Engineer: The target is the uncharacterized 27.7 kDa protein in the nifB 3' region of Rhodobacter capsulatus: MPEGPEPLDWTGQALECGACRFQDLLESGHCGLGWSCLNDRYAKRIERFFLLNPELADENLGHPYFETRVQAARTASVFRLPRLLADEDPAVRGMAVLRLPAAHAERLIRDPDRAVRIAVAHRLPPGGLLPMLQDKDGHVRLIVARRAETGMLPMLCADPDPEVRAEVARRIDPAFLDRFRTDPEPLVRRVAARRRPGLFVADDDLRVRHTVAEEGGREELRRLVSDPEDIIRETAIQRLAHLKE

The starting design is a 67-residue minibinder: MSRRARRFLKSEELRSFYSVLDEEQKERVERKLRSPRGRRSFQRKMSGSPRSISRLFLRFIEWLFTS

This is the structural model for those sequences.
């Protein structure tokens, strides 16, 4: 019994191997009903067809069935793939984004499929990420915060997602770190405090002030020796003693 | 492909998705599978029997580049 559904073509009709153009492949064992077939409805049989016959991939990038186009795109020549950026199926477009040189991804910045836009944000050069700064998907914006040129990052300081704001605080020009003094998320303020501890010496959160105690200089430490929390005071006193030496 | 990745990319489909990745993307697979969070999300997103390999591929892209 063949694995998978009945061997029918991608339209649900019977496969007619006797009338197929690939008689030579059938005879040489490079295809077979229910096992390896360009026109099958079952993607595994299509995949096997292109694994056995990779030279046929390029000419099948225009196949009417999206599963066939996806499988052809896996082995087709990179030179042939740009046309697939306009394909109706998001898996075809996603395969093209992954396989083409990164410059091609800019055509899909506004793609309706989040998986495609995620791939685009990972493929674009840092200088090309400006149009994705306000993407509706938080994972797209996080990729942007990680990869965009630092001059773009001030636009993300107020992002609703604290993971995005933390990544901004990690990479932003230090001149903008004061924008994080009032950030509602202590984890975001800790990231900023690691880079400019002086801004956070009076922070309400113990963990943020502990970061200041670990990273601050003499001025910050002198203020922290009077901190209400024992661990902050002890850290500051210990570090001040070593700095004076 | 690492021993850990072979354990998680068991099917022909998943191994074929890996094979189309560039070296940076492959390293990202390895990095995500080293973390417990990445492994849990992999099993959640990639378990079950999707109706098509193309839909599974879209799930793989989402897993690969998120979190």
């Amino acid at each position: 019994m063949p694995e998978g559904p009945e061997p029918l073509d991608w339209t649900g009709q019977a496969l007619e191997c006797g009338a197929c153009r690939f008689q030579d492949l059938l005879e040489s064992g490079h295809c077979g009903l229910g096992w390896s077939c360009l026109n099958d409805r079952y993607a595994k049989r299509i995949e096997r067809f292109f694994l056995l016959n990779p030279e046929l991939a390029d000419e099948n990038l225009g196949h009417p069935y999206f599963e066939t186009r996806v499988q052809a795109a896996r082995t087709a020549s990179v030179f042939r793939l740009p046309r697939l950026l306009a394909d109706e199926d998001p898996a075809v477009r996603g395969m093209a984004v992954l396989r083409l040189p990164a410059a091609h991804a800019e055509r899909l910045i506004r793609d309706p499929d989040r998986a495609v836009r995620i791939a685009v944000a990972h493929r674009l050069p840092p200088g090309g990420l400006l149009p994705m700064l306000q993407d509706k998907d938080g994972h797209v914006r996080l990729i942007v915060a990680r990869r965009a040129e630092t001059g773009m990052l001030p636009m993300l300081c107020a992002d609703p997602d604290p993971e995005v704001r933390a990544e901004v605080a990690r990479r932003i020009d230090p001149a903008f770190l004061d924008r994080f003094r009032t950030d509602p998320e202590p984890l975001v303020r800790r990231v900023a405090a690691r880079r400019r501890p002086g801004l956070f010496v009076a922070d309400d959160d113990l963990r943020v002030r502990h970061t200041v105690a670990e990273e601050g200089g003499r001025e910050e430490l002198r203020r922290l020796v009077s901190d209400p929390e024992d661990i902050i005071r002890e850290t500051a006193i210990q570090r001040l003693a070593h700095l004076k030496e | 492909m690492s021993r850990r990745a072979r354990r998680f990319l068991k099917s022909e489909e998943l191994r074929s998705f890996y094979s189309v990745l560039d070296e940076e993307q492959k390293e990202r697979v390895e990095r995500k599978l080293r973390s417990p969070r990445g492994r849990r999300s992999f099993q959640r997103k990639m378990s079950g029997s999707p109706r098509s390999i193309s839909r599974l591929f879209l799930r793989f892209i989402e897993w690969l580049f998120t979190s």

Analyst: Every structure here is a model, and every verdict on binding is a prediction drawn from it, not a measurement.

Engineer: The binder's Arg28, in helix 3, rests against target His122, near the similarly charged Arg146. Rate Arg28→Gln as positive, negative or null for predicted affinity.

Analyst: Negative, most likely. The binder can no longer be placed reliably. Losing the His122 contact may cost more than easing the repulsion gains.

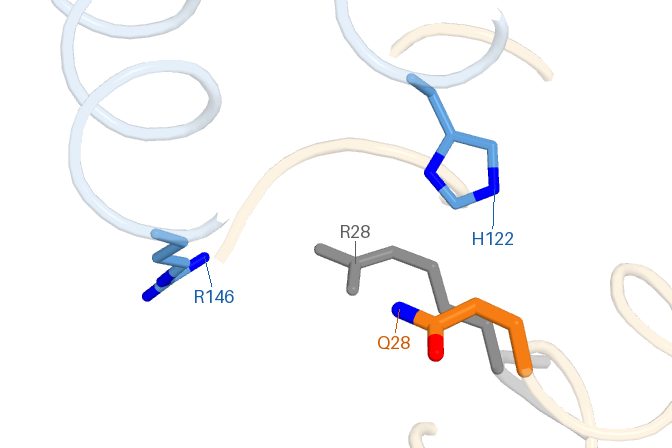
Arg28→Gln near target His122 and Arg146, with the old side chain gray, the new one orange and target residues blue. Here and below, any dashes link polar atoms that lie close in one sampled model; the description keeps to bonds found in a majority of the models.

Engineer: In binder helix 5, Ile53 touches target Ala43 and Lys44, and Phe57 touches target Met95 and Leu98. How would Ile53→Phe with Phe57→Leu change the interaction?

Analyst: It is predicted to strengthen it greatly, making this the best design so far. Phe53 meets target Ala43, Val70 and Gln71, with a backbone hydrogen bond to Glu67, while Leu57 sits against target Ala91 and Met95. Moving the aromatic bulk one turn along the helix may fit this surface better, though neither substitution can be credited alone.

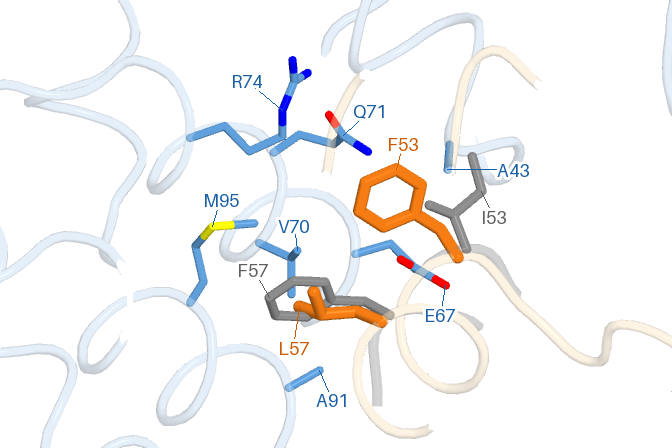
Ile53→Phe and Phe57→Leu beside target Ala43, Val70, Gln71, Ala91 and Met95.

Engineer: In helix 2, Ser16 hydrogen-bonds to target Glu47 and Arg74, and Val20 touches target Met95. Does the Ser16→Asp, Val20→Leu variant bind less well than the best design so far?

Analyst: Yes, far less well in the prediction, with no dependable binding arrangement. Aspartate could repel target Glu47, or leucine could be too bulky.

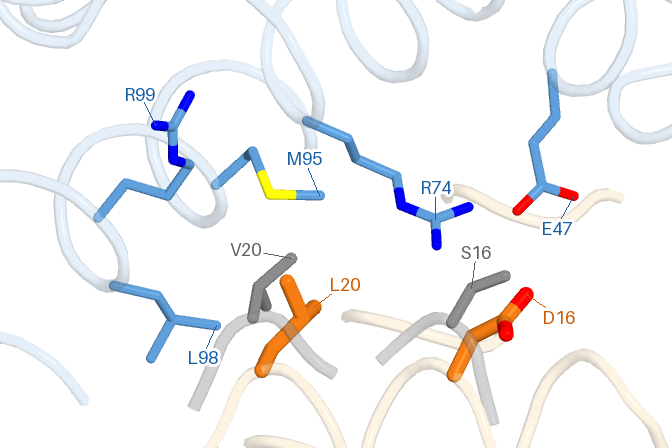
Ser16→Asp and Val20→Leu near target Glu47, Arg74 and Met95.

Engineer: Ile61, in helix 5, nestles against target Gly94, Leu98 and Ala115. Does Ile61→Val, with Val20→Gln beside target Met95, strengthen the binder's hold?

Analyst: No, predicted binding gets much weaker, and the binder's placement becomes uncertain. Both plausibly erode hydrophobic contact, valine by being shorter and glutamine by being polar.

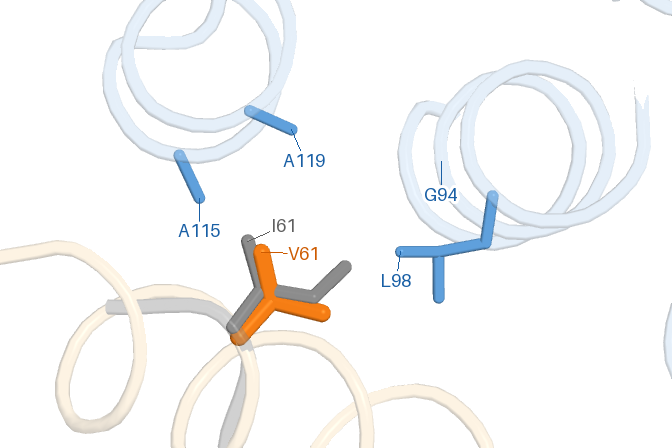
Ile61→Val among target Gly94, Leu98, Ala115 and Ala119.

Engineer: Is Ser16→Gln, at the serine linking target Glu47 and Arg74, a gain or a loss for binding?

Analyst: Seemingly a loss, as modelled. Gln16 keeps the hydrogen bond to target Arg74 but not to Glu47. Binder Glu13 gains a salt bridge to target Lys44, yet Val20 leaves target Met95 and Phe53 leaves target Ala43. The longer side chain may shift helix 2.

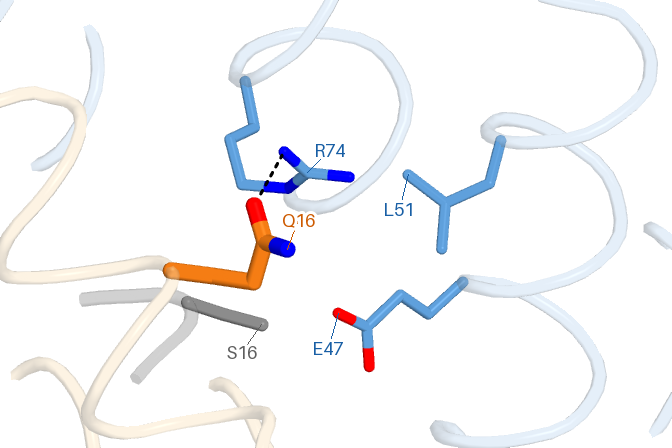
Ser16→Gln beside target Glu47, Leu51 and Arg74.

Engineer: In helix 5, Ser54 touches target Phe66 and hydrogen-bonds to Glu67, while Phe65 lies among target Leu98, Ile118, Ala119 and His122. Rate Ser54→Phe and Phe65→Ser, together with Ser16→Arg beside target Arg74, for predicted affinity.

Analyst: Strongly negative, most likely. No convincing complex emerges. Crowding at 54, the loss of a broad aromatic contact at 65 and charge repulsion at 16 could each contribute.

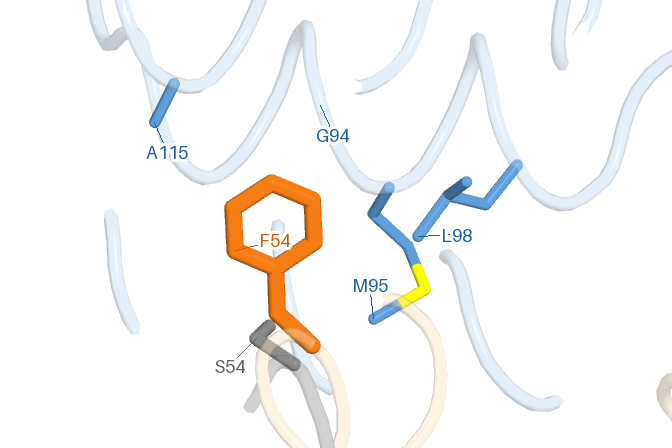
Ser54→Phe, with the old binder laid onto the new pose, near target Gly94, Met95, Leu98 and Ala115.

Engineer: Phe53 covers target Ala43, Val70 and Gln71. Farther along helix 5, Glu62 forms a salt bridge with target Arg114 and touches Ala115. How would Phe53→His with Glu62→Gln change the interaction?

Analyst: It would be expected to weaken it sharply. The new contacts are too uncertain to read. Polar histidine may suit that largely nonpolar patch poorly, though its effect cannot be separated from glutamine's.

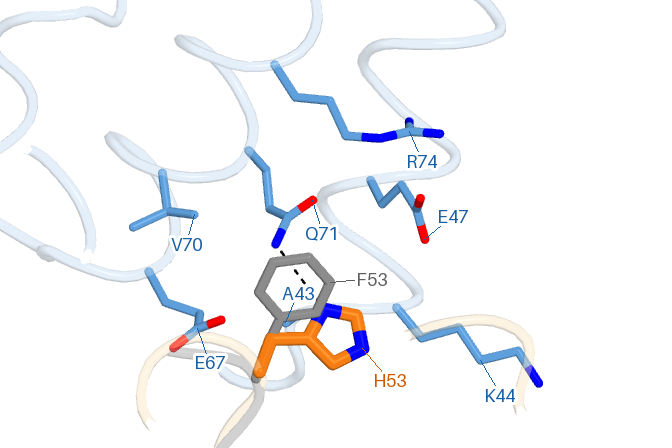
Phe53→His near target Ala43, Glu67, Val70 and Gln71.

Engineer: This round combines Arg4→Leu in helix 1, Ser41→Ala in helix 4 and Ser54→Ala. Only Ser54 has steady target partners, Phe66 and Glu67. Does this variant bind less well?

Analyst: No, it is predicted to bind better, and all three substitutions carry forward. Leu4 and Ala41 make no steady contact either. Ala54 keeps target Phe66 and the backbone bond to Glu67, giving up the side-chain bond, and Phe53 trades target Ala43 for Met95. A small nonpolar residue at 54 may seat the helix better, but this round does not isolate it.

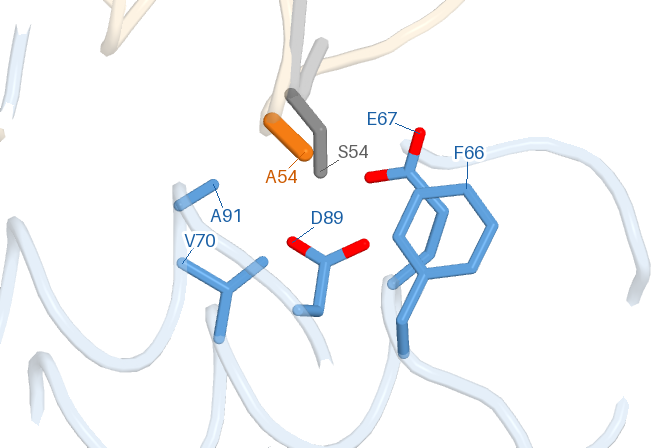
Ser54→Ala beside target Phe66, Glu67 and Val70.

Engineer: Binder Glu13 pairs with target Lys44, close to Glu47. Ser19, also in helix 2, has no steady partner, and loop residue Arg51 only grazes target Pro5, Tyr42 and Ala43. Do Glu13→Asp, Ser19→Asp and Arg51→Asp strengthen the hold?

Analyst: No, computed binding gets weaker. Asp13 loses the salt bridge yet stays near target Glu47, and the other aspartates find no lasting partner. The shorter acid at 13 may keep the repulsion without the attraction.

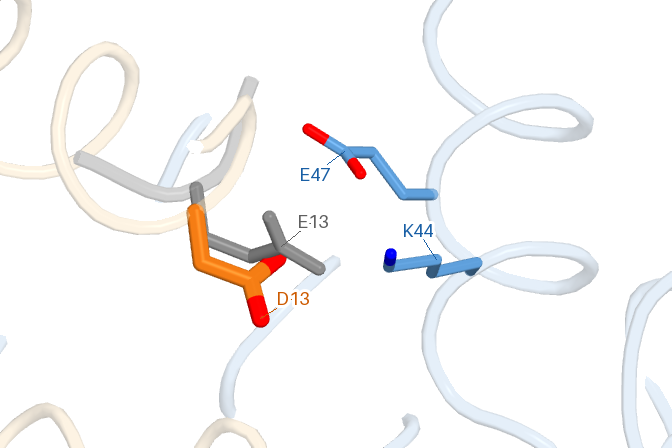
Glu13→Asp near target Lys44 and Glu47.

Engineer: Ile61 now touches target Ala119 as well as Gly94, Leu98 and Ala115. Tyr18 in helix 2 has no steady contact, and Gln25 in helix 3 skims target Leu98 and Arg123. Are Tyr18→Phe, Gln25→Leu and Ile61→Leu together a gain or a loss?

Analyst: Seemingly a large loss in predicted binding. Phe18 stays unengaged and Leu25 just brushes target Arg123. Leu61 loses target Ala115 and Ala119, and Val20 loses target Met95 and Arg99. Isoleucine's branching may matter here, since leucine is the same size.

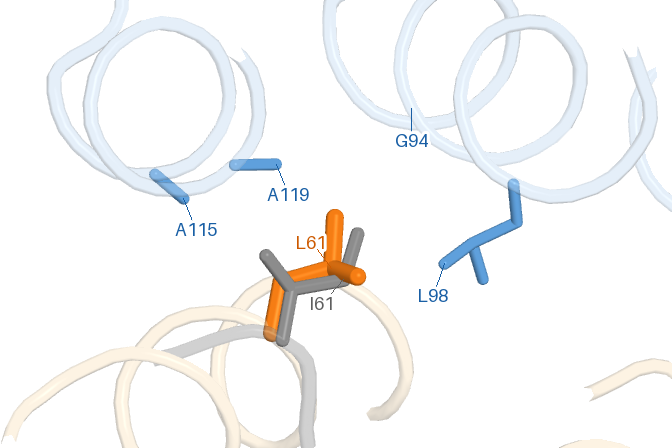
Ile61→Leu among target Gly94, Leu98, Ala115 and Ala119.

Engineer: Gln25 and Ile61 start from those same contacts, and Glu62 from its bridge to target Arg114. Rate Gln25→Ala, Ile61→Trp and Glu62→Phe for predicted affinity.

Analyst: Very negative, most likely, and the binder finds no trustworthy position. Tryptophan may be too large for the space at 61, although the other substitutions could share the blame.

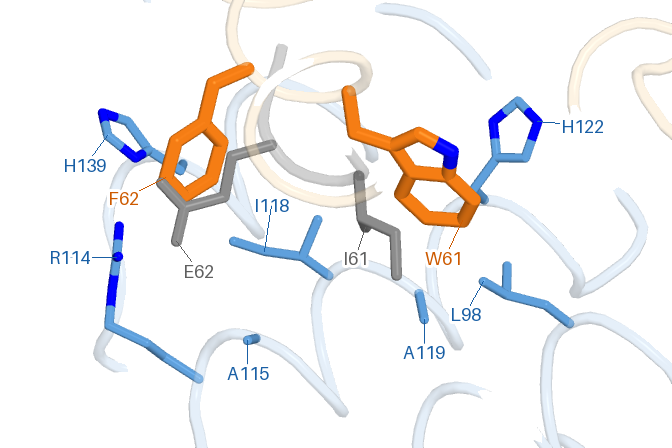
Ile61→Trp and Glu62→Phe near target Leu98, Arg114, Ala115 and Ile118.

Engineer: Ala54 sits against target Phe66, with a backbone bond to Glu67. How would the reversal Ala54→Ser alone change the interaction?

Analyst: It would weaken it greatly, by the prediction. Serine regains its hydrogen bond to target Glu67 and touches Val70, but helix 2 loses packing against target Arg74, Met95 and Arg99. The hydroxyl may tilt the binder, spoiling contacts elsewhere. This isolates alanine's value at 54.

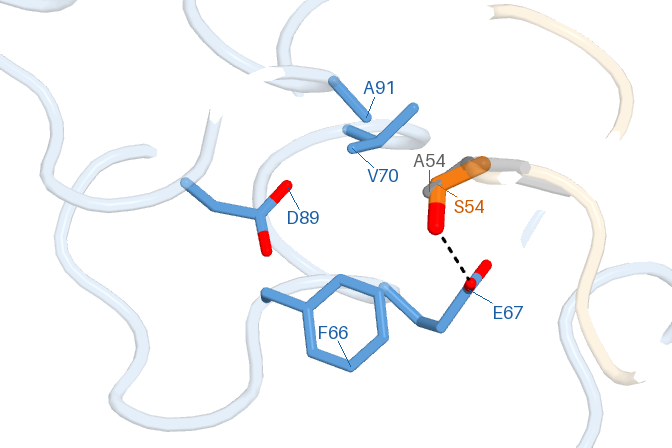
Ala54→Ser beside target Phe66, Glu67 and Val70.

Engineer: Lys45, in helix 4, lies near the target's positive Arg114. Does a variant with Lys45→Trp, plus Ala54→Asn beside target Phe66, bind less well than the best design so far?

Analyst: Yes, far less well as modelled, with no clear docking position. Asparagine probably adds unwelcome size and polarity at 54, though the tryptophan's share is unknown.

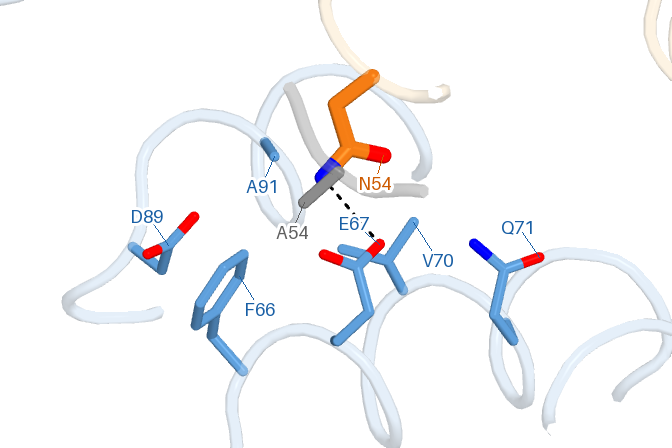
Ala54→Asn near target Phe66, Glu67, Val70 and Gln71.

Engineer: Glu12, in helix 2, is near target Glu47, and Thr66, in the binder's tail, touches target Ile118 and His139. Do Glu12→Asp and Thr66→Glu strengthen the hold?

Analyst: No, predicted binding stays roughly where it is, so neither is kept. Asp12 forms a salt bridge with target Lys44, and Glu66 forms one with target Arg114 while keeping His139. Lost packing, including that against target Ile118, may offset the new charge pairs.

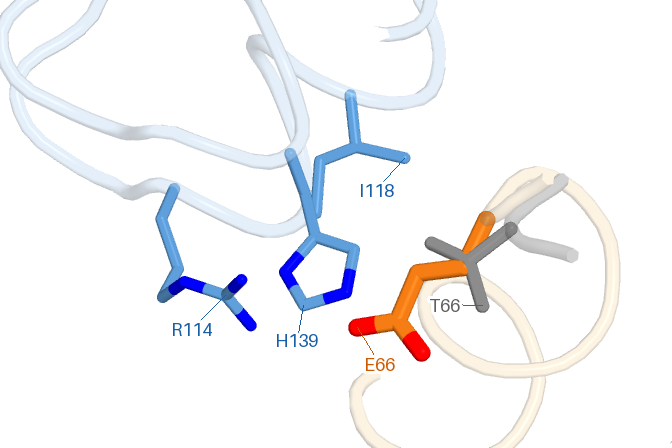
Thr66→Glu beside target Arg114, Ile118 and His139.

Engineer: Binder Ala41 has no steady target contact. Is the reversal Ala41→Ser a gain or a loss?

Analyst: Seemingly neither; the prediction is a wash, and Ala41 stays. Serine makes no steady contact either, suggesting that this position contributes little to the earlier gain.

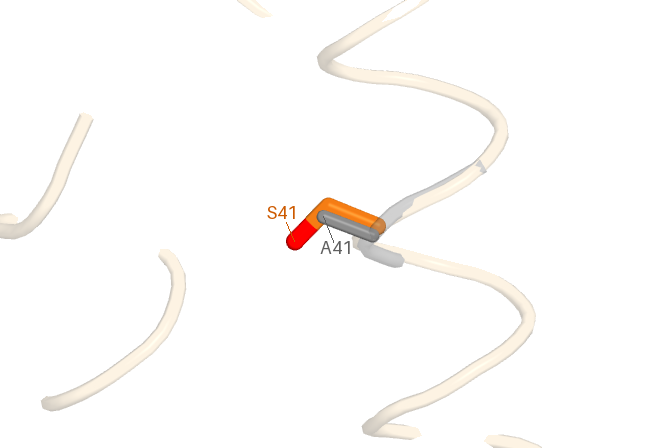
Ala41→Ser, with no target residue close enough to be drawn.

Engineer: Glu62 still pairs with target Arg114 and touches Ala115. Rate Glu62→Ile for predicted affinity.

Analyst: Positive, most likely, and it joins the best design so far. Ile62 keeps target Ala115 without the salt bridge, and binder Lys45 is no longer close to target Arg114. A nonpolar side chain may suit this spot, since a salt bridge does not always repay the cost of stripping water from its charges.

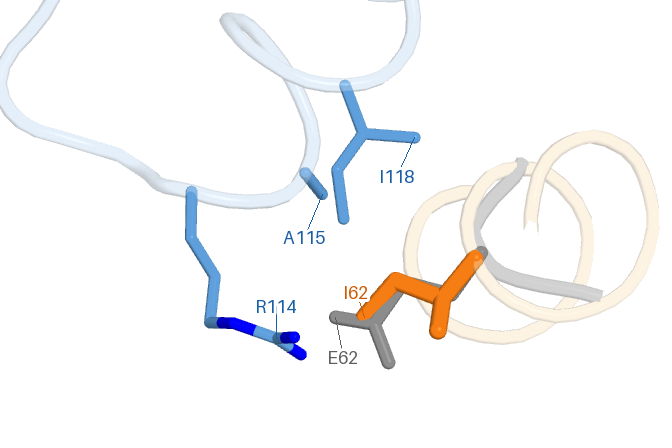
Glu62→Ile beside target Arg114, Ala115 and Ile118.

Engineer: Leu57 touches target Ala91 and Met95, and Phe65 touches target Leu98, Ile118, Ala119 and His122. How would Leu57→Phe with Phe65→Tyr change the interaction?

Analyst: It would weaken it, in the model. Phe57 adds target Gly94 and Leu98, but Tyr65 and Ile61 both lose that leucine, and Phe53 loses target Met95. The ring at 57 may displace its neighbours, or the hydroxyl at 65 may fit poorly.

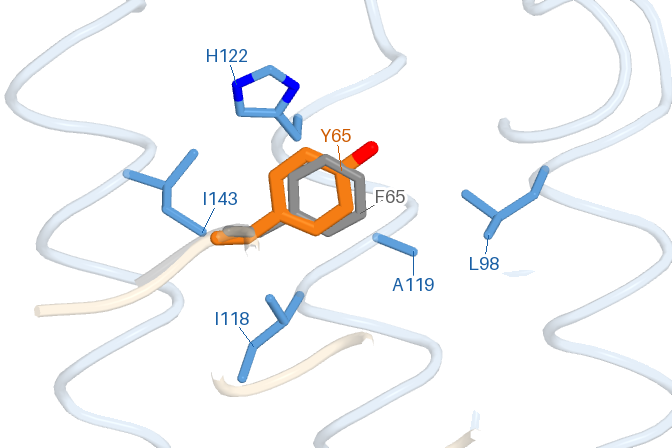
Phe65→Tyr among target Leu98, Ile118, Ala119, His122 and Ile143.

Engineer: Along helix 5, Ala54 meets target Phe66, Leu58 meets target Pro90, Ala91 and Ala115, and Ile61 meets target Gly94, Leu98 and Ala115. Does the Ala54→Ile, Leu58→Ile, Ile61→Tyr variant bind less well?

Analyst: Yes, far less well by the prediction, and its placement is unreliable. Added bulk at 54 and 61 could hold the helix off the target, while the effect at 58 cannot be separated.

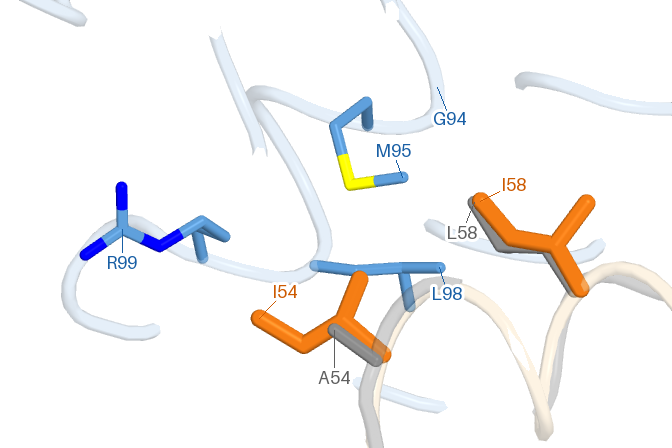
Ala54→Ile and Leu58→Ile, with the old binder laid onto the new pose, near target Gly94, Met95, Leu98 and Arg99.

Engineer: Which design is best overall?

Analyst: The one carrying Arg4→Leu, Ser41→Ala, Ile53→Phe, Ser54→Ala, Phe57→Leu and Glu62→Ile. It is predicted to bind far better than the start, and its interface is modelled with confidence. Its sequence is: MSRLARRFLKSEELRSFYSVLDEEQKERVERKLRSPRGRRAFQRKMSGSPRSFARLLLRFIIWLFTS

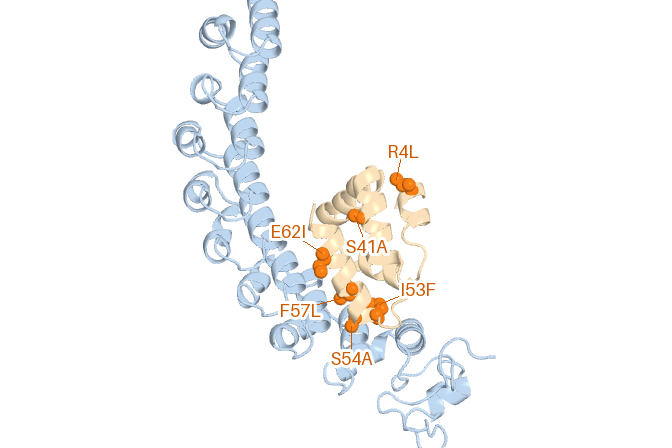
The whole final complex, with the target pale blue, the binder pale orange and side chains that differ from the start as orange spheres.

Engineer: What does this target want from a binder?

Analyst: The predictions favor a closely fitted hydrophobic face on helix 5. Phe53 covers target Val70, Gln71 and Met95, and Leu57 and Leu58 flank target Ala91. Ile61 fits against target Gly94, Leu98 and Ala115, and Phe65 spans target Leu98, Ile118, Ala119 and His122. The clearest single preferences on this helix are alanine over serine at 54 and isoleucine over glutamate at 62, each at the expense of a polar bond.

Alongside, they favor small, polar Ser16 by target Arg74 and keeping Arg28. Val20 against target Met95 and Arg99 also appears useful, though it is never changed alone.

They argue against bulk or polarity at 54 and against replacing Ile61: every variant that does so fares far worse, although each change at 61 comes with others. Extra hydrogen bonds or salt bridges are not predicted to pay when they cost hydrophobic packing.